Designing a minibinder against aminoalkylphosphonate N-acetyltransferase

The binder covers a surface made of two loops and the helices that follow them, on aminoalkylphosphonate N-acetyltransferase from Bacteroidota. All structures and binding effects here are computed predictions and may be mistaken.

Target sequence: MKNHKIRKANTSDVKDILRLLIELAVYEKEPNAVKVTEEELIRDGFGLNPRFECLLAEFNSEIVGLAFYTERYSTWVGDTLHLEDLIVTEKMRGKGFGFNLYREFLIEANRRGVKRVEWSVLDWNKSAINFYKKTGAIIDDLEQWKIVRMNKEIIEKFLSN

Starting binder: GEEERQARKEEAKRKLREGIEALKQRAAAGEDTPDLQTGLDILQDFLYYLNNEEASMPLLNMILSYAPDVRQ

A model of the two together, with the target as the first chain:
């Protein structure tokens, strides 16, 4: 694609990464959900021991999308990648960026030799679920499994008197 | 061969255009949900890809399977 570029993020991209994360959170009606800061993203993603990686989609030198992913270790299969976010800014949807980010993420996963990639999809999103099924991906219904969370405040309260 | 691949590519583009039109008509009729918009985005991404890139036979076959199902 002539004006399209998928590349790895660096520290100069952090403002654009955060912008896209907030854009998605606002679209999903959770405008205050993004708590991470630019400083945290720089520290955690671009230091000696990166906690995440990010692919960016560029169009005419503007950052229009991202694929944000982390390493996870599975005690059953070993090294895996978890795709935390796949985002394309609203005005650039339907122009190939989403599919290209997805492809480039899979290419990187394959190059690294991970045993599995994984992500979550909202249950109402039948269009995305059907797409993933058609690619051969396994949709793992978690009816037997629940996600349990304790935020920092809950942990502290539990450990206090 | 290449002739079969090109024929499959043109069939995939036709199915994508049909699916895109069907979803746009449903959106115009008031069924403009986030799920419908996701389907439209995926179909449009695929059409854009096929207009600009070479596609493997496995990819073309997956698109041919996906596009009709989104219309439902």
């Amino acid at each position: 694609m002539k004006n399209h570029k998928i590349r790895k993020a660096n520290t100069s991209d952090v403002k654009d990464i955060l912008r896209l994360l907030i854009e998605l959170a606002v679209y999903e009606k959770e405008p205050n959900a993004v708590k991470v800061t630019e400083e945290e993203l720089i520290r955690d993603g671009f230091g000696l021991n990166p906690r995440f990686e990010c692919l960016l989609a560029e169009f005419n030198s503007e950052i229009v999308g991202l694929a944000f992913y982390t390493e996870r270790y599975s005690t059953w299969v070993g090294d895996t990648l978890h795709l935390e976010d796949l985002i394309v800014t609203e005005k650039m949807r339907g122009k190939g960026f989403g599919f290209n980010l997805y492809r480039e993420f899979l290419i990187e996963a394959n190059r690294r030799g991970v045993k599995r990639v994984e992500w979550s999809v909202l249950d109402w999103n039948k269009s995305a679920i059907n797409f993933y099924k058609k690619t051969g991906a396994i949709i793992d219904d978690l009816e037997q499994w629940k996600i349990v969370r304790m935020n920092k405040e809950i942990i502290e309260k539990f450990l206090s008197n | 061969g290449e002739e079969e691949r090109q024929a499959r590519k043109e069939e995939a583009k036709r199915k994508l255009r049909e699916g895109i039109e069907a979803l746009k008509q449903r959106a115009a009729a008031g069924e403009d949900t986030p799920d419908l918009q996701t389907g439209l985005d995926i179909l449009q991404d695929f059409l854009y890809y096929l207009n600009n890139e070479e596609a493997s036979m496995p990819l073309l076959n997956m698109i041919l399977s996906y596009a009709p199902d989104v219309r439902q």

The binder's second and third helices face the target's glycine-rich stretch from Arg93 to Phe99 and its segment from Trp124 to Thr135. Each step edits the baseline, the best binder so far.

1. What follows from Asp35→Gln, Asp45→Val and Leu59→Met together? The binder's Asp35 hydrogen-bonds to target Lys126 and Ser127, Asp45 bonds to the glycine-rich backbone, and Leu59 touches target Phe99. Prediction: affinity is far lower. No reliable binding arrangement emerges. Valine's side chain cannot accept hydrogen bonds, a likely cause, though the other edits may contribute.

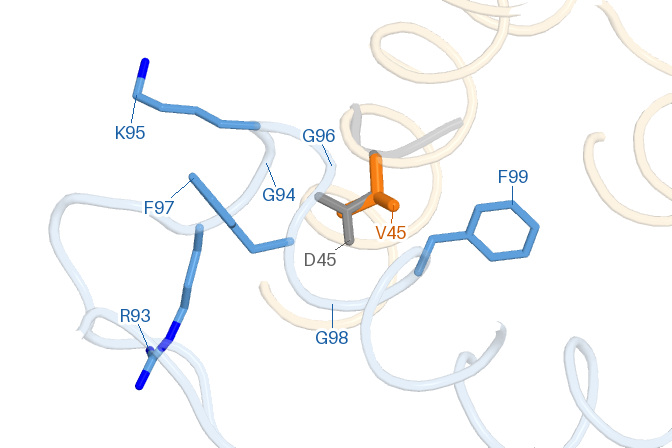
Asp45→Val laid onto the earlier pose beside target Arg93 to Phe99, with the old side chain gray, the new orange and target residues blue. In every panel, a dashed line is a polar contact in that particular model; the description keeps to bonds found in a majority of the models.

2. How do Leu59→His, Tyr66→Phe and Asp69→Asn fare? Leu59 meets target Phe99, Tyr66 bonds to target Ser127's backbone and lies against Asn130, Phe131 and Lys134, and Asp69 forms a salt bridge with that lysine. Prediction: the variant comes out far behind. His59 only grazes target Arg103, Phe66 keeps the packing without the bond, and Asn69 loses contact. Losing both a nonpolar contact and a charge pair may explain it.

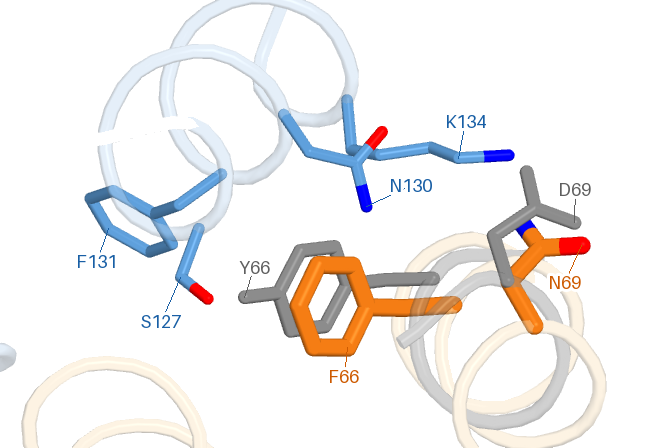
Tyr66→Phe and Asp69→Asn with target Ser127, Asn130, Phe131 and Lys134.

3. What does Phe46→Trp do? Phe46, on the second helix, rests against target Phe99 and Phe131. Prediction: binding is reduced. Tryptophan reaches the same partners, but the binder's Met62 loses target Phe131 and its Ser65 stops bonding to Lys134, suggesting that the larger ring crowds its neighbours.

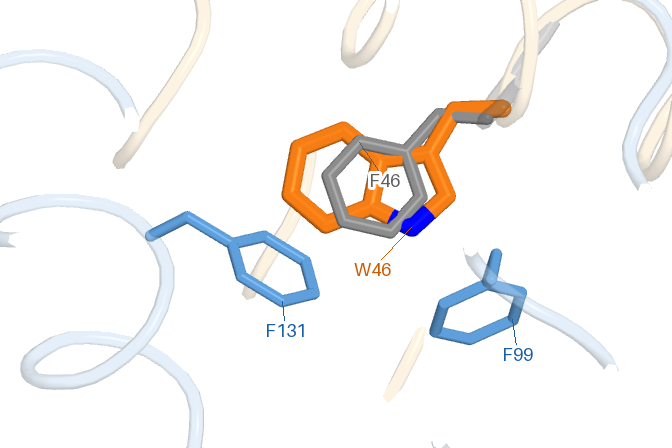
Phe46→Trp with target Phe99 and Phe131.

4. What about Asp45→Asn, Phe46→Ile and Tyr48→Trp? Asp45 holds the glycine-rich backbone, Phe46 meets both target phenylalanines, and Tyr48 lies against target His4, Lys95 and Gly96. Prediction: this is a far poorer binder, with no dependable placement. Asparagine lacks the negative charge that suits backbone NH groups, although the edits cannot be separated.

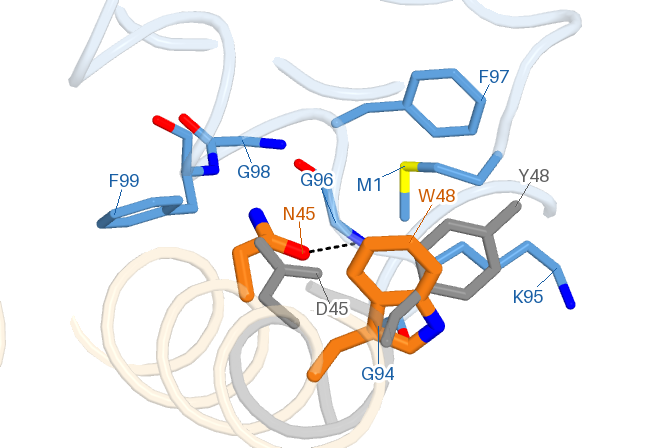
Asp45→Asn and Tyr48→Trp with target Met1 and Gly94 to Phe99.

5. Where do Gly39→Lys, Asp45→Asn and Leu59→Phe lead? Gly39's backbone bonds to target Ser127, while Asp45 and Leu59 both touch target Phe99. Prediction: the combination is strongly deleterious. The complex is again uncertain. Asparagine is a recurring suspect, but added bulk at the other positions could also interfere.

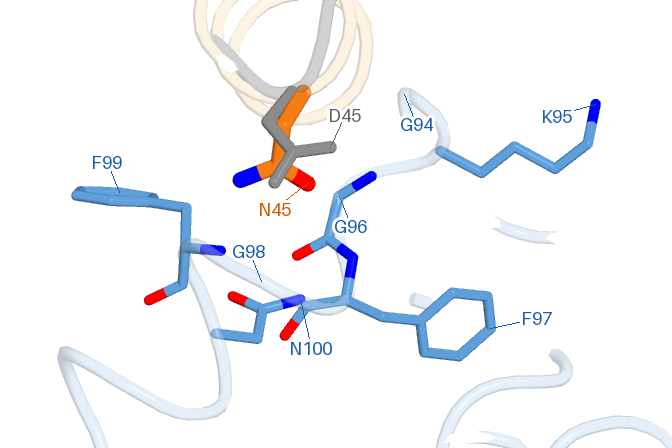
Asp45→Asn laid onto the earlier pose beside target Gly94 to Asn100.

6. What comes of Gly39→Ser, Phe46→Tyr and Glu53→Asn? Gly39 meets target Ser127, Phe46 meets the phenylalanine pair, and Glu53, in a binder loop, has no steady partner. Prediction: affinity is much lower. Ser39 bonds to Ser127 and Tyr46 keeps both partners, yet the binder loses contacts with target Asn125 and Met62 leaves Phe131. Two slightly larger side chains may disturb a close fit.

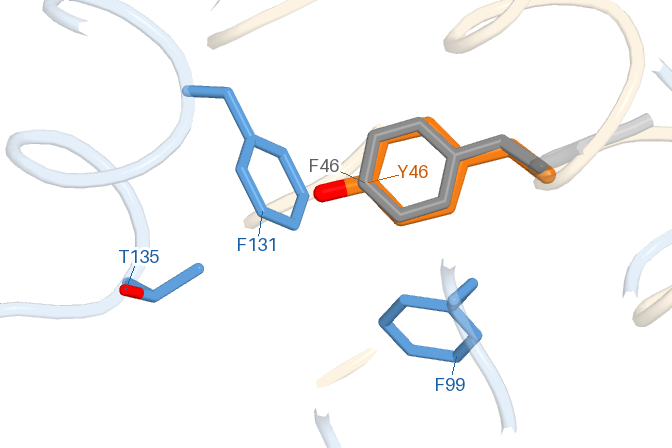
Phe46→Tyr with target Phe99, Phe131 and Thr135.

7. How does the binder take Glu10→Ala, Tyr49→His and Tyr66→Phe? Glu10 has no lasting target contact, Tyr49 touches target Phe99 and Arg103, and Tyr66 bonds to target Ser127. Prediction: binding is greatly reduced. His49 loses Arg103, Phe66 lacks the hydrogen bond, and the binder's Met62 leaves target Phe131. Histidine may cover its patch less well, but no edit is isolated.

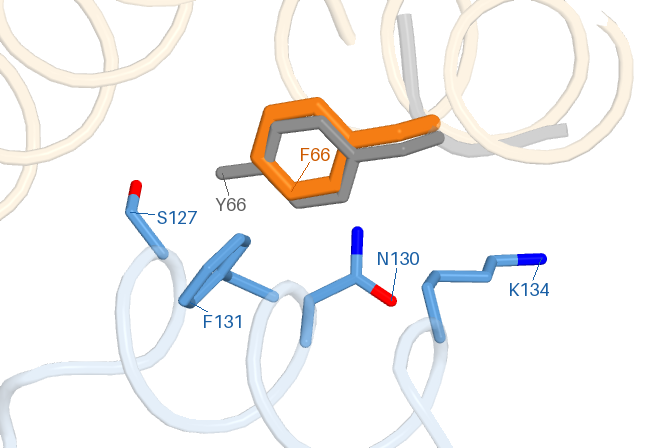
Tyr66→Phe with target Ser127, Asn130, Phe131 and Lys134.

8. What happens with Ile42→Val, Asp45→Thr and Ser65→Trp? Ile42 touches target Phe131, Asp45 engages the glycine-rich stretch, and Ser65 bonds to target Lys134. Prediction: the design falls far behind, without a credible docking position. Threonine probably cannot reproduce a carboxylate's bonding, and the two changes in size may add to the loss.

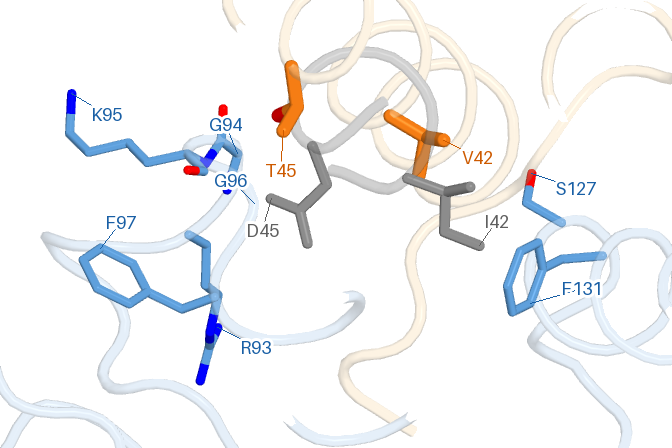
Asp45→Thr and Ile42→Val with target Arg93 to Phe97, Ser127 and Phe131.

9. What is the effect of Tyr48→Arg alone? The tyrosine lies against target His4, Lys95 and Gly96. Prediction: affinity is far lower. The binder docks differently, with Arg48 just brushing target Asn10 and Ser12. A flat ring plausibly suits the original site better than a flexible positive charge beside Lys95.

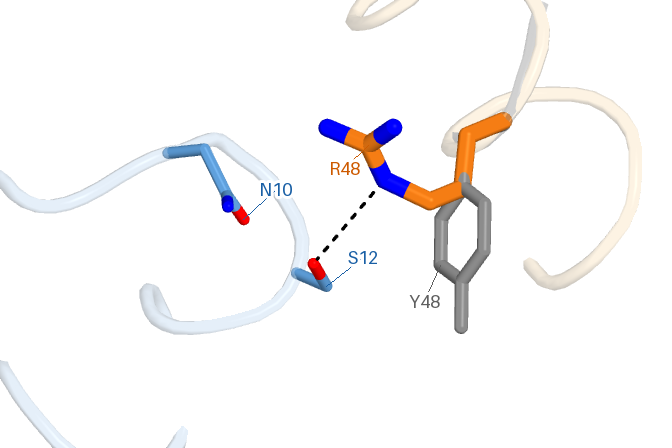
Tyr48→Arg with target Asn10 and Ser12, the old binder laid onto the new pose.

10. And Tyr66→Asp alone? This third-helix ring bonds to target Ser127 and covers Asn130, Phe131 and Lys134. Prediction: the edit is severely deleterious. No trustworthy complex forms. Despite the nearby lysine, a short charged group seems unsuited to a position against Phe131.

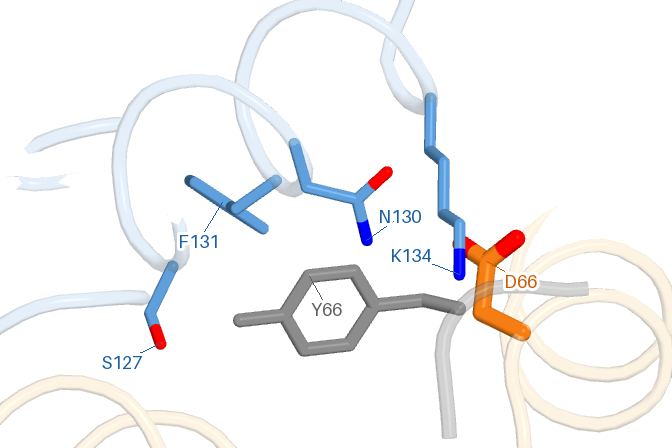
Tyr66→Asp with target Ser127, Asn130, Phe131 and Lys134.

11. What do Asp45→Glu, Tyr49→Phe and Tyr66→Ile bring? The old residues contact the target's glycine-rich backbone, its Phe99 and Arg103, and its Ser127 to Lys134 stretch, respectively. Prediction: a much poorer binder results, its placement unresolved. Glutamate keeps the charge but reaches farther, so length may matter, though two tyrosines also change.

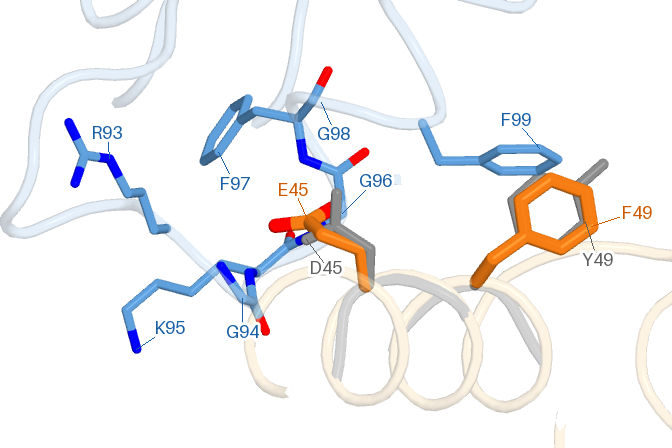
Asp45→Glu and Tyr49→Phe laid onto the earlier pose beside target Arg93 to Phe99.

12. How does Phe46→Leu compare? The old ring contacts target Phe99 and Phe131. Prediction: affinity is higher, and this becomes the baseline. Leucine keeps both partners, although the binder's Gly39 loses its bond to target Ser127. Given the tryptophan result, a smaller nonpolar side chain probably fits more comfortably.

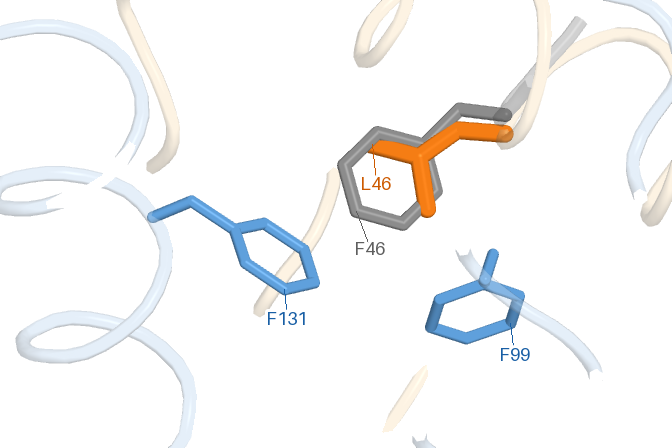
Phe46→Leu with target Phe99 and Phe131.

13. Does Glu2→Asp matter? Glu2, on the first helix, has no steady target contact. Prediction: binding is essentially unchanged, and the baseline stays. Aspartate is equally uninvolved and retains the charge. The bond from the binder's Gly39 to target Ser127 returns without evident benefit.

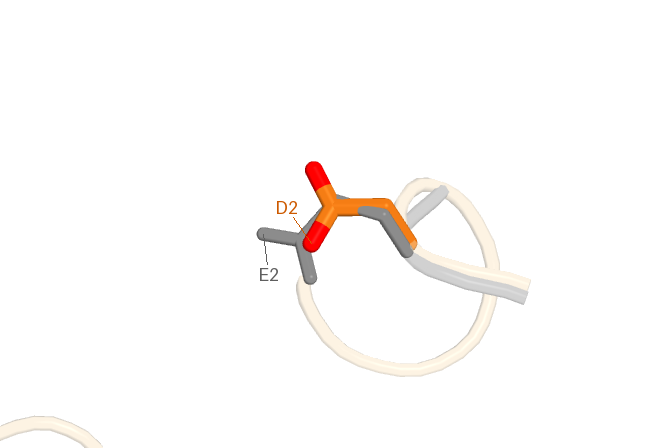
Glu2→Asp, with no target residue close enough to draw.

14. What does Met62→Gln change? Met62, on the third helix, nestles against target Phe131, Lys134 and Thr135. Prediction: the variant comes out behind. Glutamine loses Phe131 and only skims the other two. Its length is similar, so its polar amide is the likely problem.

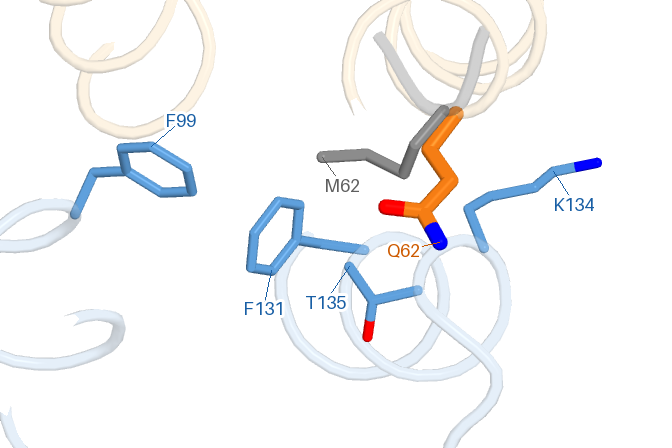
Met62→Gln with target Phe99, Phe131, Lys134 and Thr135.

15. What of Lys9→Arg? This first-helix lysine has no regular target partner. Prediction: the edit is about neutral and is not kept. Arginine preserves the charge and also stays clear. Contacts with target Asn125 and Ala128 thin out elsewhere, at no apparent cost.

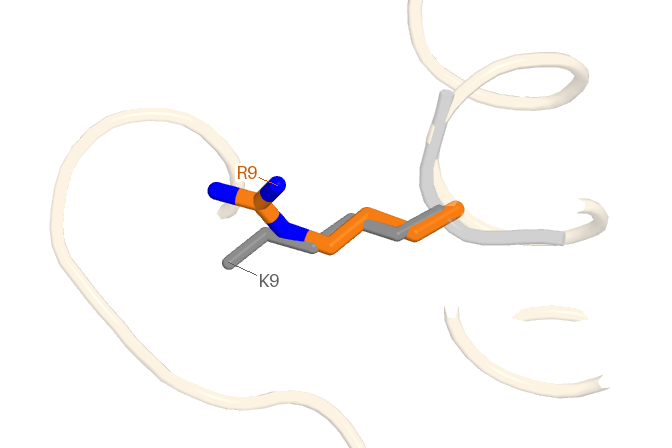
Lys9→Arg, with no target residue close enough to draw.

16. How do Ser65→Thr, Tyr66→Val and Pro68→Leu work together? Ser65 touches target Lys134, Tyr66 spans target Ser127 to Lys134, and Pro68 has no steady contact. Prediction: binding is roughly unchanged, so the baseline holds. Thr65 and Val66 touch only Lys134, and Leu68 stays clear. The ring is apparently dispensable here, perhaps because the other edits compensate.

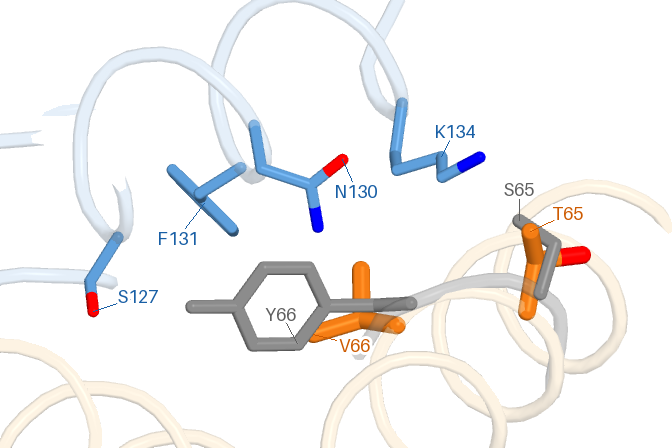
Tyr66→Val and Ser65→Thr with target Ser127, Asn130, Phe131 and Lys134.

17. What results from Leu64→Ile, Tyr66→Phe and Pro68→Glu? Of these third-helix residues, only Tyr66 steadily contacts the target, including its bond to Ser127. Prediction: binding is improved, and all three edits enter the baseline. Phe66 retains target Asn130, Phe131 and Lys134 without that bond, while Ile64 and Glu68 make no lasting contact. The contacts do not explain the gain. Replacing proline might steady the helix, but no edit earns individual credit.

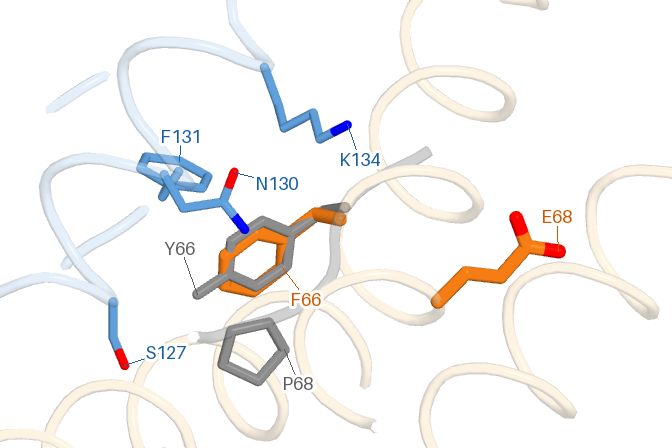
Tyr66→Phe and Pro68→Glu with target Ser127, Asn130, Phe131 and Lys134.

The best design carries Phe46→Leu, Leu64→Ile, Tyr66→Phe and Pro68→Glu. It is a far better predicted binder than the start, with a confidently modelled interface.

Final binder: GEEERQARKEEAKRKLREGIEALKQRAAAGEDTPDLQTGLDILQDLLYYLNNEEASMPLLNMIISFAEDVRQ

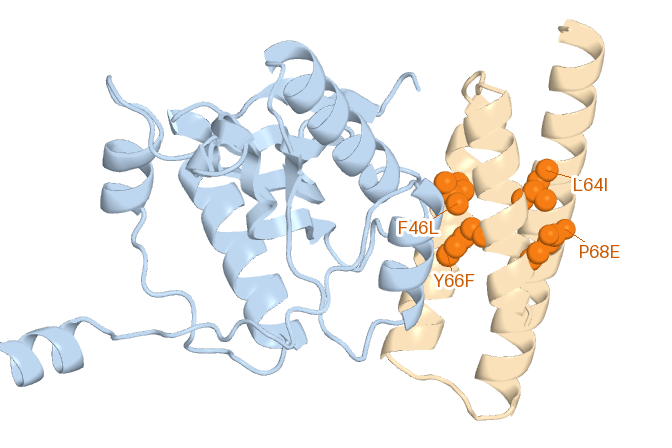
The final complex, with the target pale blue, the binder pale orange and side chains that differ from the start as orange spheres.

What does this target want? The predictions favor keeping the binder's Asp45 against the glycine-rich backbone. Every variant replacing it loses a reliable pose, although each carries other edits. They also favor retaining Asp35 beside target Ser127 and Asp69 beside Lys134, neither tested alone, and Tyr48 against target His4, Lys95 and Gly96.

Around target Phe99 and Phe131, the predictions favor nonpolar surface of the appropriate size: the binder's Ile42, Leu46, Tyr49, Leu59 and Met62. Position 66 accepts phenylalanine or valine in some combinations, so its hydroxyl seems optional. The predictions argue against a bulky ring such as tryptophan at 46, arginine at 48, glutamine at 62 and aspartate at 66, while conservative edits on the first helix make little difference.